Nanobody design against SecB

A glycine set within a helix, its backbone open to a hydrogen bond, marked this site on SecB, the protein-export chaperone of Pseudomonadota. A strand and a stretch of helix rich in polar side chains lay nearby. All structures and binding effects here were computed, not measured, and may be mistaken.

Target: MSEQAQQPQGQFALQRIYVKDLSFEAPNAPKVFLAEWKPEVSVDLSTQASKLEDGKNYEVVLAVTVTVKNADQVAFIAEVKQAGIFLVDGVPEAQVGQLLGAYCPNLLFPYARETVSDVVSRGSFPQMLLAPVNFDAVFAESLRQRQASQQAAAAPAETLQ

Starting nanobody: EVQLLESGGGLVQPGGSLRLSCAASGRTSSIKGMGWFRQAPGKGREFVATIRVASGRTYYGDSVKGRFTISRDNSKNTAYLQMNSLRAEDTAVYYCAANTLSIFYEGDDYLGYYWGQGTQVTVSS

Predicted starting complex, target first:
């Protein structure tokens, strides 16, 4: 038997998943319910990784903000900060970015999706399921954009006159 | 694609205030974040502030926290940077930037993809 894939050195493990913050508001209820339901959905995603004081664990937070408008009124705003604690010990530095920036948010996303769906239903709005996100592709694009921006910033600054 | 136009720069005394504006035009629906970077002579670009279009969530560089405030008028596709308690070290060309990434990576000081031409801010007595 031989293993062809590279095995990561060190240890990576999920320690805990939790909702760090949750909010829901329906600022134009009950009037928004009187209009025909033709929603315009806006989704904002952000993520943050923070190393914990033990030097090996990270908190990764995936924040999902959903704003839905109906008939030019805000129907609801839902915000979920879905967090997890991940052990990252002895992992090569080149791989840590990919784990924290793509793998961890991807693992948290289904939990955030279900929390959003739950609070939206509790607001008496039609069921909402967040569309899939390709976290690997977005992370890779973020690296390309950062490199392009750094190359532009390395050009000589315009003279201040 | 997307064009960004800054305005509001100028000369101000230490302790003074300025408000920068950045108007976006073109395919503005692709913009997910708007922000400001600055560049002093002989230095690289420094992250100043960003605002997420959908959530309104804001992020600031450590050197400006508590003194600068970023905001956005969604109806005008315009971001504003209110700069208070200005110091000599705030002297720089300030660039508006916009980003189209569907995920914002917090702690990433370099999120610009579209850039404005810049506006000069000079803080001196």
């Amino acid at each position: 038997m031989s293993e062809q894939a590279q095995q990561p050195q060190g240890q990576f493990a999920l320690q805990r998943i939790y909702v760090k913050d949750l909010s829901f508001e329906a600022p134009n209820a009950p009037k928004v319910f009187l209009a025909e339901w033709k929603p315009e959905v806006s989704v904002d995603l952000s993520t943050q990784a923070s190393k914990l004081e033990d030097g090996k664990n990270y908190e990764v937070v995936l924040a999902v903000t959903v704003t839905v408008k109906n008939a030019d009124q805000v129907a609801f705003i839902a915000e979920v900060k879905q967090a997890g604690i991940f052990l990252v010990d002895g992992v090569p530095e080149a791989q840590v970015g990919q784990l924290l920036g793509a793998y961890c948010p991807n693992l948290l996303f289904p939990y955030a999706r279900e929390t959003v769906s739950d609070v939206v239903s509790r607001g008496s709005f039609p069921q909402m399921l967040l569309a899939p996100v390709n976290f690997d592709a977005v992370f890779a694009e973020s690296l390309r954009q950062r490199q392009a921006s750094q190359q532009a910033a390395a050009a000589p600054a315009e003279t201040l006159q | 694609e997307v064009q960004l136009l800054e305005s509001g720069g100028g000369l101000v005394q230490p302790g003074g205030s300025l408000r920068l504006s950045c108007a976006a035009s073109g395919r503005t629906s692709s913009i997910k974040g708007m922000g400001w970077f600055r560049q002093a002579p002989g230095k690289g670009r420094e992250f100043v502030a960003t605002i997420r279009v959908a959530s309104g969530r804001t992020y600031y560089g450590d050197s400006v926290k508590g003194r600068f405030t970023i905001s956005r008028d969604n109806s005008k596709n315009t971001a504003y940077l209110q700069m208070n308690s200005l110091r000599a070290e705030d002297t720089a060309v300030y660039y508006c930037a916009a980003n189209t990434l569907s995920i914002f990576y917090e702690g990433d000081d370099y999120l610009g993809y579209y850039w404005g031409q810049g506006t000069q801010v000079t803080v001196s007595s």

Numbering ran sequentially along each chain, with no antibody scheme. Each step made one change to the reference, the best binder up to that point.

The first step was I103V in CDR3, where Ile103 packed against the target's Leu45, Ser46, Phe135 and Val138. Carrying I103V, the binder was probably stronger than the starting design, and it became the reference. Valine reached the same residues, so the contacts did not explain the gain, though a shorter branched side chain may have fitted this largely hydrophobic patch more easily.

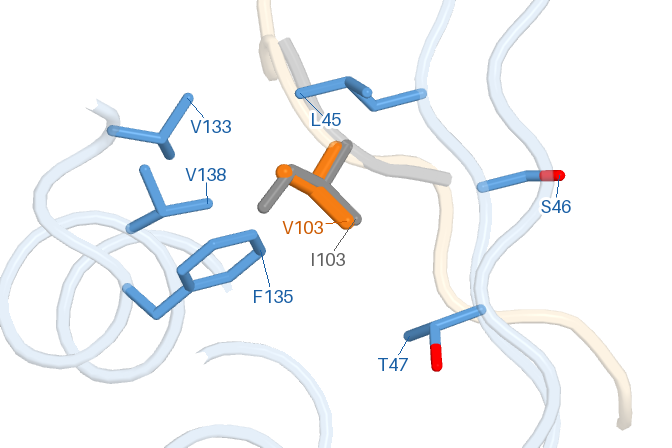
I103V beside target Leu45, Ser46, Phe135 and Val138, with the old side chain gray, the new one orange and the target's residues blue. In every panel, a dashed line is a polar contact in that particular model; the text follows the consensus of the predictions, so the two can differ.

F104T changed the next residue, Phe104, which formed backbone hydrogen bonds with the target's Leu45 and Thr47 and rested on Ser46. In silico, the variant's affinity declined relative to the reference. Threonine kept the backbone pairing but no longer packed on Ser46. The aromatic ring may have helped hold the loop against the target's strand.

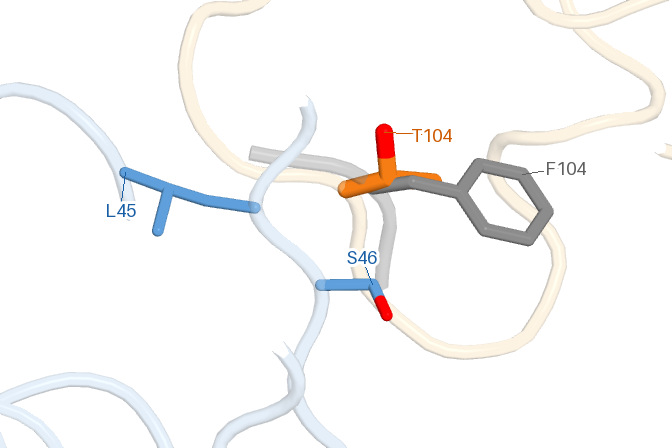
F104T near target Leu45 and Ser46.

Y59K replaced a CDR2 tyrosine that had no lasting contact with SecB. For this variant, the interface was predicted to bind better, and it became the reference, carrying I103V+Y59K. Lysine made no stable contact either, leaving the improvement unexplained.

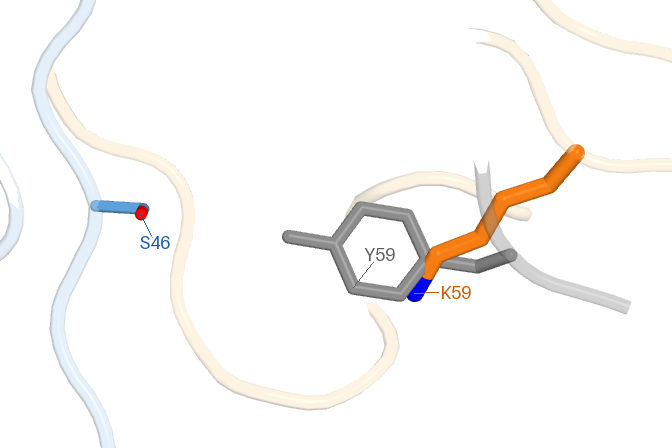
Y59K near target Ser46.

R52M, also in CDR2, replaced an arginine that formed a salt bridge with the target's Asp44. Versus the reference, the variant was probably a far weaker binder. It could not be placed reliably on SecB. Methionine is long but uncharged, which suggested that Asp44 needed a positive partner.

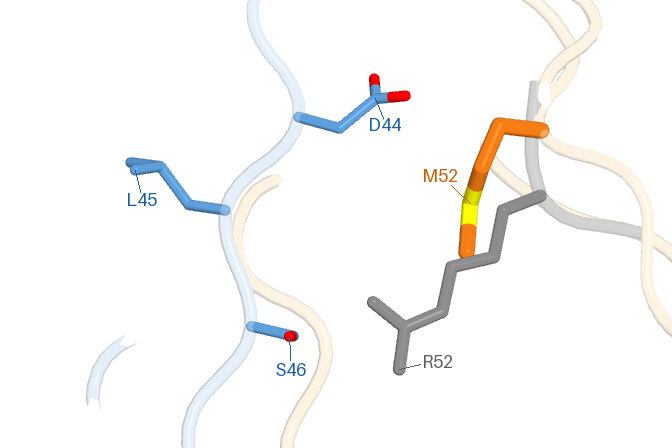
R52M near target Asp44, Leu45 and Ser46.

D108Q altered Asp108 in CDR3, which hydrogen-bonded to the target's Ser142 and formed a salt bridge with Arg146. The change was predicted to destabilize the complex. Gln108 held neither partner, and extra packing by the binder's Leu101 on target Val138 and Glu141 did not compensate. The missing negative charge was the likely cause.

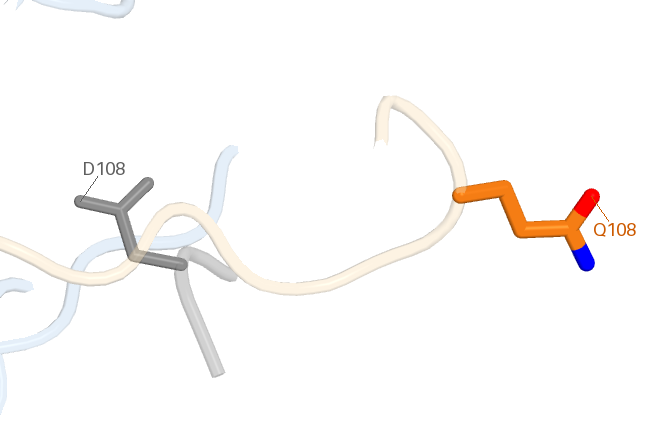
D108Q, with the old binder laid onto the new pose and no target residue close enough to draw.

D108L put a hydrophobic residue in place of the same partner of Ser142 and Arg146. Carrying D108L, the binder was probably much weaker than the reference. Leucine found no lasting contact, and the binder's Leu111 also came away from target Arg146 and Ser149. Having neither charge nor polar groups, leucine presumably suited this surface even less than glutamine.

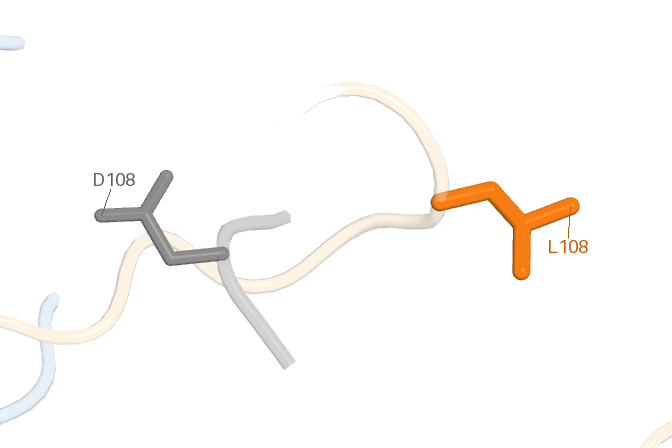
D108L, with the old binder overlaid on the new pose and no target residue within drawing range.

G112K added a side chain to CDR3 where the backbone of Gly112 hydrogen-bonded to the target's Ser149. In silico, affinity fell far below that of the reference. No dependable binding arrangement emerged. Lysine may have crowded the helix, brought positive charge too near its arginines, or hindered a backbone shape that glycine allowed.

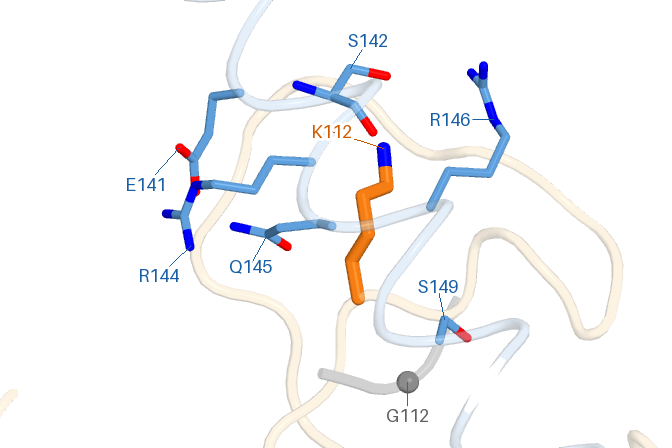
G112K laid onto the earlier design's pose, near target Arg144, Gln145, Arg146 and Ser149.

E106R reversed the charge of CDR3's Glu106, which only grazed the target's Thr47, Gln48, Ala49 and Arg146. For this variant, the modelled interface bound far worse. Its position on SecB was uncertain. Repulsion from Arg146 was a plausible cause, since charge can matter even where direct contact is light.

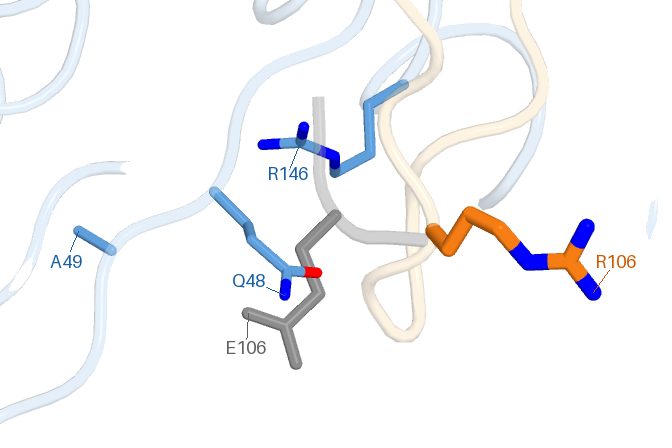
E106R laid onto the earlier design's pose, near target Gln48, Ala49 and Arg146.

Y113F removed the hydroxyl from Tyr113, a CDR3 residue that hydrogen-bonded to the target's Arg144 and lay against Gln145 and Ala148. Versus the reference, the variant was probably the weaker binder. The ring still packed on those residues, but the hydrogen bond was gone, suggesting that the hydroxyl contributed.

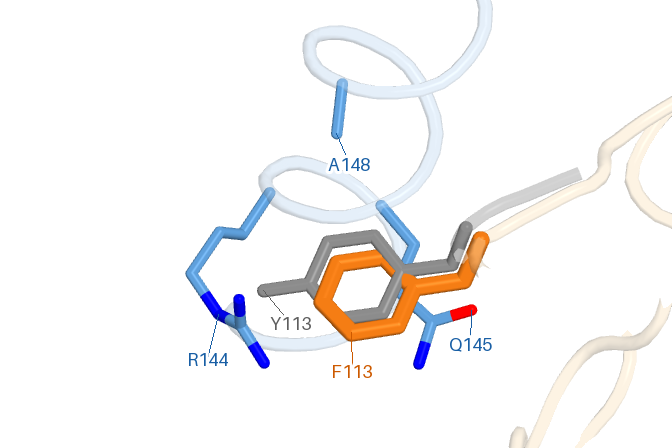
Y113F beside target Arg144, Gln145 and Ala148.

Y113D exchanged the same tyrosine, with its bond to Arg144 and its packing on the helix, for a short acid. The computed effect was a less stable complex. Aspartate hydrogen-bonded to target Gln145 but lost the packing and formed no salt bridge with Arg144, while the binder's Thr100 lost its own bond to Gln145. Tyrosine's combination of reach, ring and polar tip seemed the better match.

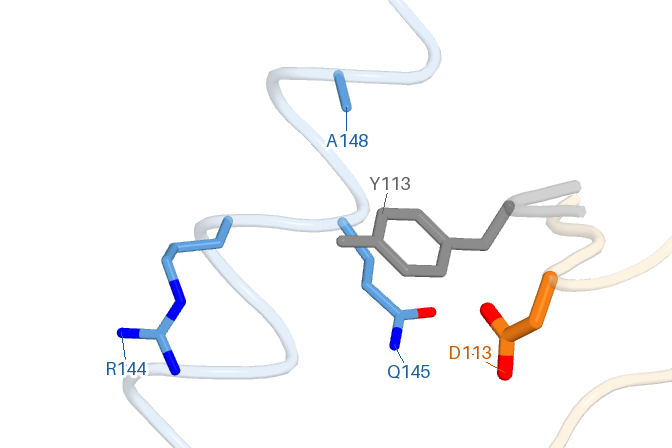
Y113D beside target Arg144, Gln145 and Ala148.

V103A shortened Val103, which in the reference sat against the target's Leu45, Ser46 and Val138. Carrying V103A, the binder was probably far weaker. The model gave no trustworthy placement. Whereas isoleucine and valine both reached the hydrophobic patch, alanine was likely too small to fill it.

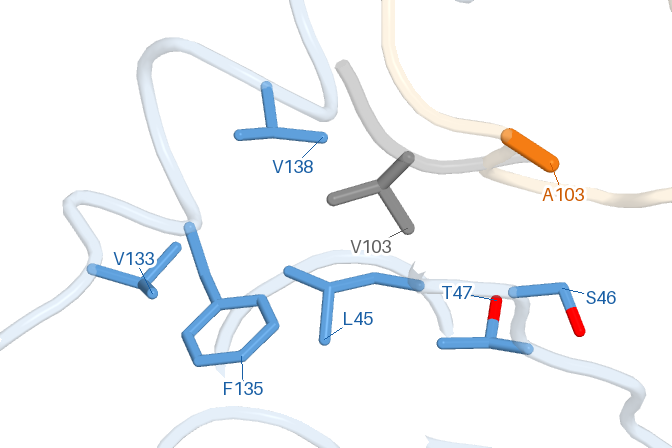
V103A near target Leu45, Ser46, Phe135 and Val138.

F104N returned to Phe104, with its backbone bonds to target Leu45 and Thr47 and its packing on Ser46. In silico, affinity declined steeply relative to the reference. Asparagine retained all these contacts, so they did not account for the drop. Together with the threonine result, this hinted that a large nonpolar side chain supported the loop better than a small polar one.

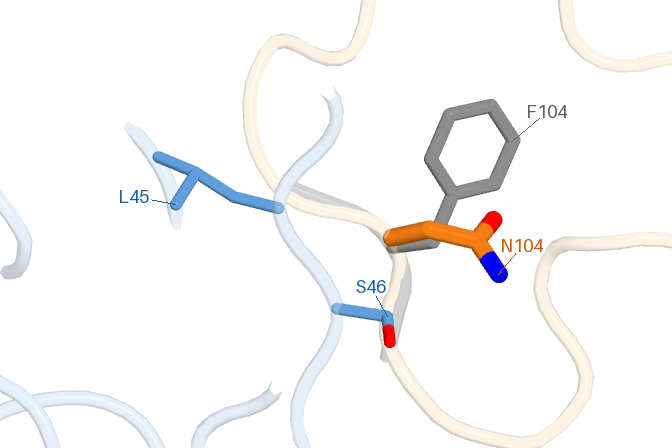
F104N near target Leu45 and Ser46.

Y105N replaced Tyr105 of CDR3, which nestled among the target's Thr47, Gly101, Phe139 and Ser142 and hydrogen-bonded to the backbone of that helical glycine. For this variant, the interface was predicted to bind much worse. No reliable complex was obtained. Asparagine can form hydrogen bonds but was probably too short to fill the pocket or reach Gly101.

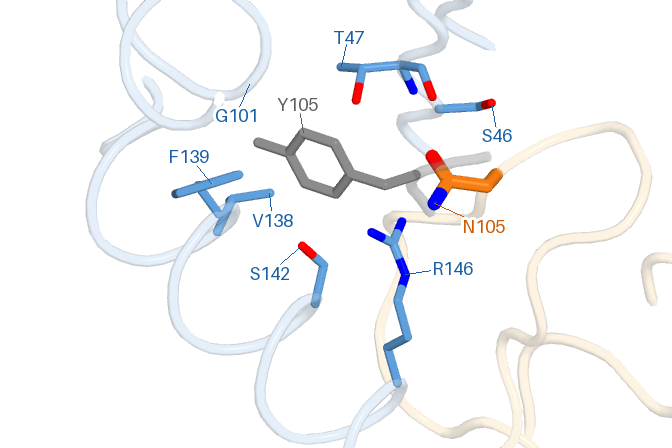
Y105N near target Thr47, Gly101, Phe139 and Ser142.

Y105L substituted leucine for the same tyrosine, lodged between target Thr47 and Phe139 and bonded to Gly101. Versus the reference, the variant was probably much the weaker binder. Its placement was also unresolved. Hydrophobic bulk without a flat ring or hydroxyl apparently did not suffice.

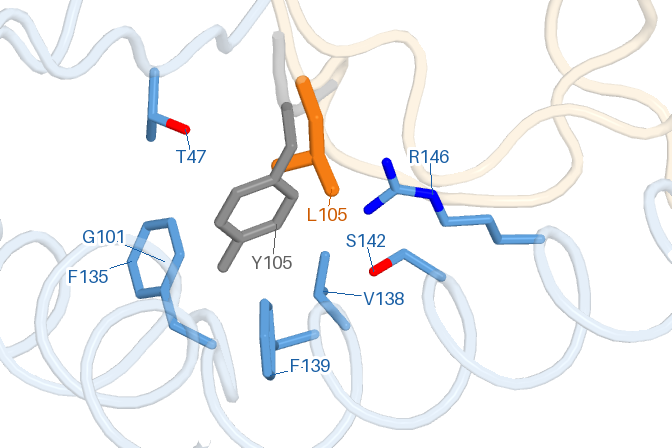
Y105L near target Thr47, Gly101, Phe139 and Ser142.

L111P changed Leu111 in CDR3, which leaned on the target's Arg146 and Ser149. The predicted outcome was a destabilized complex. Proline merely brushed target Gln145, and the binder's Thr100, Asp108 and Tyr113 lost contacts with Gln145, Ser142 and Ala148, respectively. Despite some new packing elsewhere, the rigid ring had probably shifted the loop out of its fit with the helix.

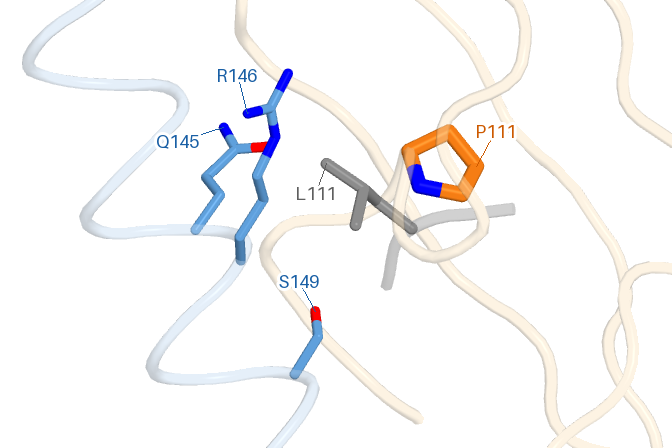
L111P near target Gln145, Arg146 and Ser149.

Y105K put a long, charged side chain where Tyr105 filled the pocket and bonded to the target's Gly101. Carrying Y105K, the binder was probably far weaker than the reference. It too lacked a credible position on SecB. Lysine had length but no ring, and partly burying its charge near target Arg146 was likely costly.

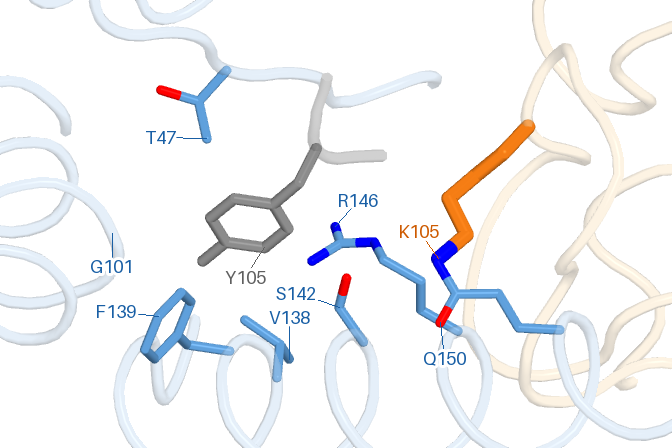
Y105K laid onto the earlier design's pose, near target Thr47, Gly101, Phe139 and Arg146.

D109E lengthened Asp109, a CDR3 residue with no persistent target contact. In silico, affinity declined relative to the reference. Glutamate kept the charge and likewise stayed clear of SecB, so the contacts offered no explanation.

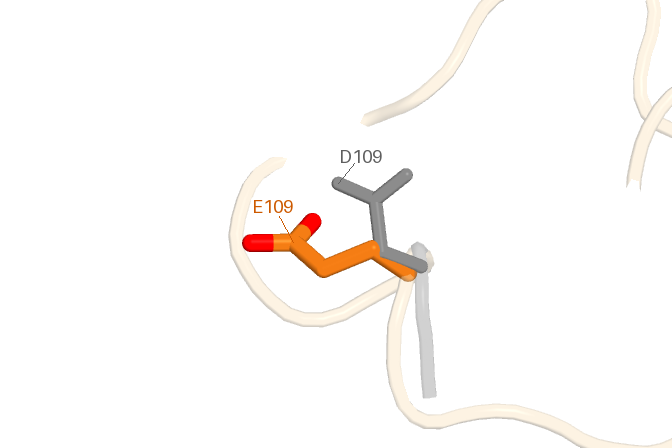
D109E, with no target residue close enough to draw.

The best design overall was I103V+Y59K. It was predicted to bind far better than the starting nanobody, with moderate confidence in the modelled interface.

Final nanobody: EVQLLESGGGLVQPGGSLRLSCAASGRTSSIKGMGWFRQAPGKGREFVATIRVASGRTKYGDSVKGRFTISRDNSKNTAYLQMNSLRAEDTAVYYCAANTLSVFYEGDDYLGYYWGQGTQVTVSS

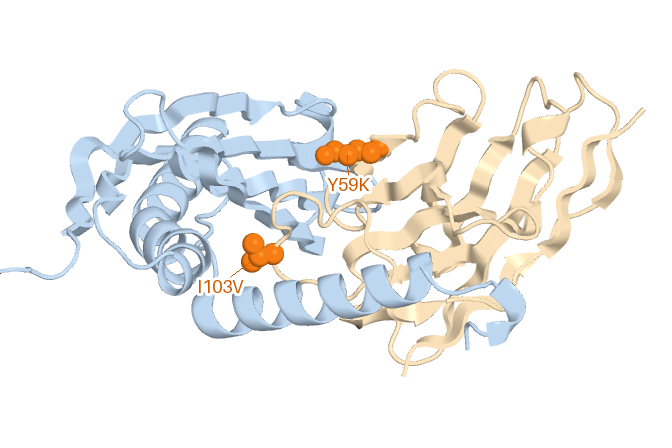
The final complex, with SecB pale blue, the binder pale orange and the side chains changed from the start as orange spheres.

The predictions favored a CDR3 that paired its backbone with the target's Leu45 and Thr47 while filling the space between strand and helices. On the binder, this meant a compact branched valine at 103, phenylalanine at 104, and tyrosine at 105 to occupy the pocket and bond to target Gly101. Along the polar helix they favored binder Asp108 against target Ser142 and Arg146, binder Leu111 and Gly112 by target Ser149, and binder Tyr113 reaching target Arg144. In CDR2, they favored Arg52 opposite the target's Asp44 and, for unclear reasons, lysine at 59.

They argued against shrinking 103 to alanine, replacing the aromatic residues at 104, 105 and 113, and neutralizing 52 or 108. Positive charge at 105, 106 or 112, all near the target's Arg146, was strongly disfavored. Proline at 111 and glutamate at 109 carried smaller predicted penalties.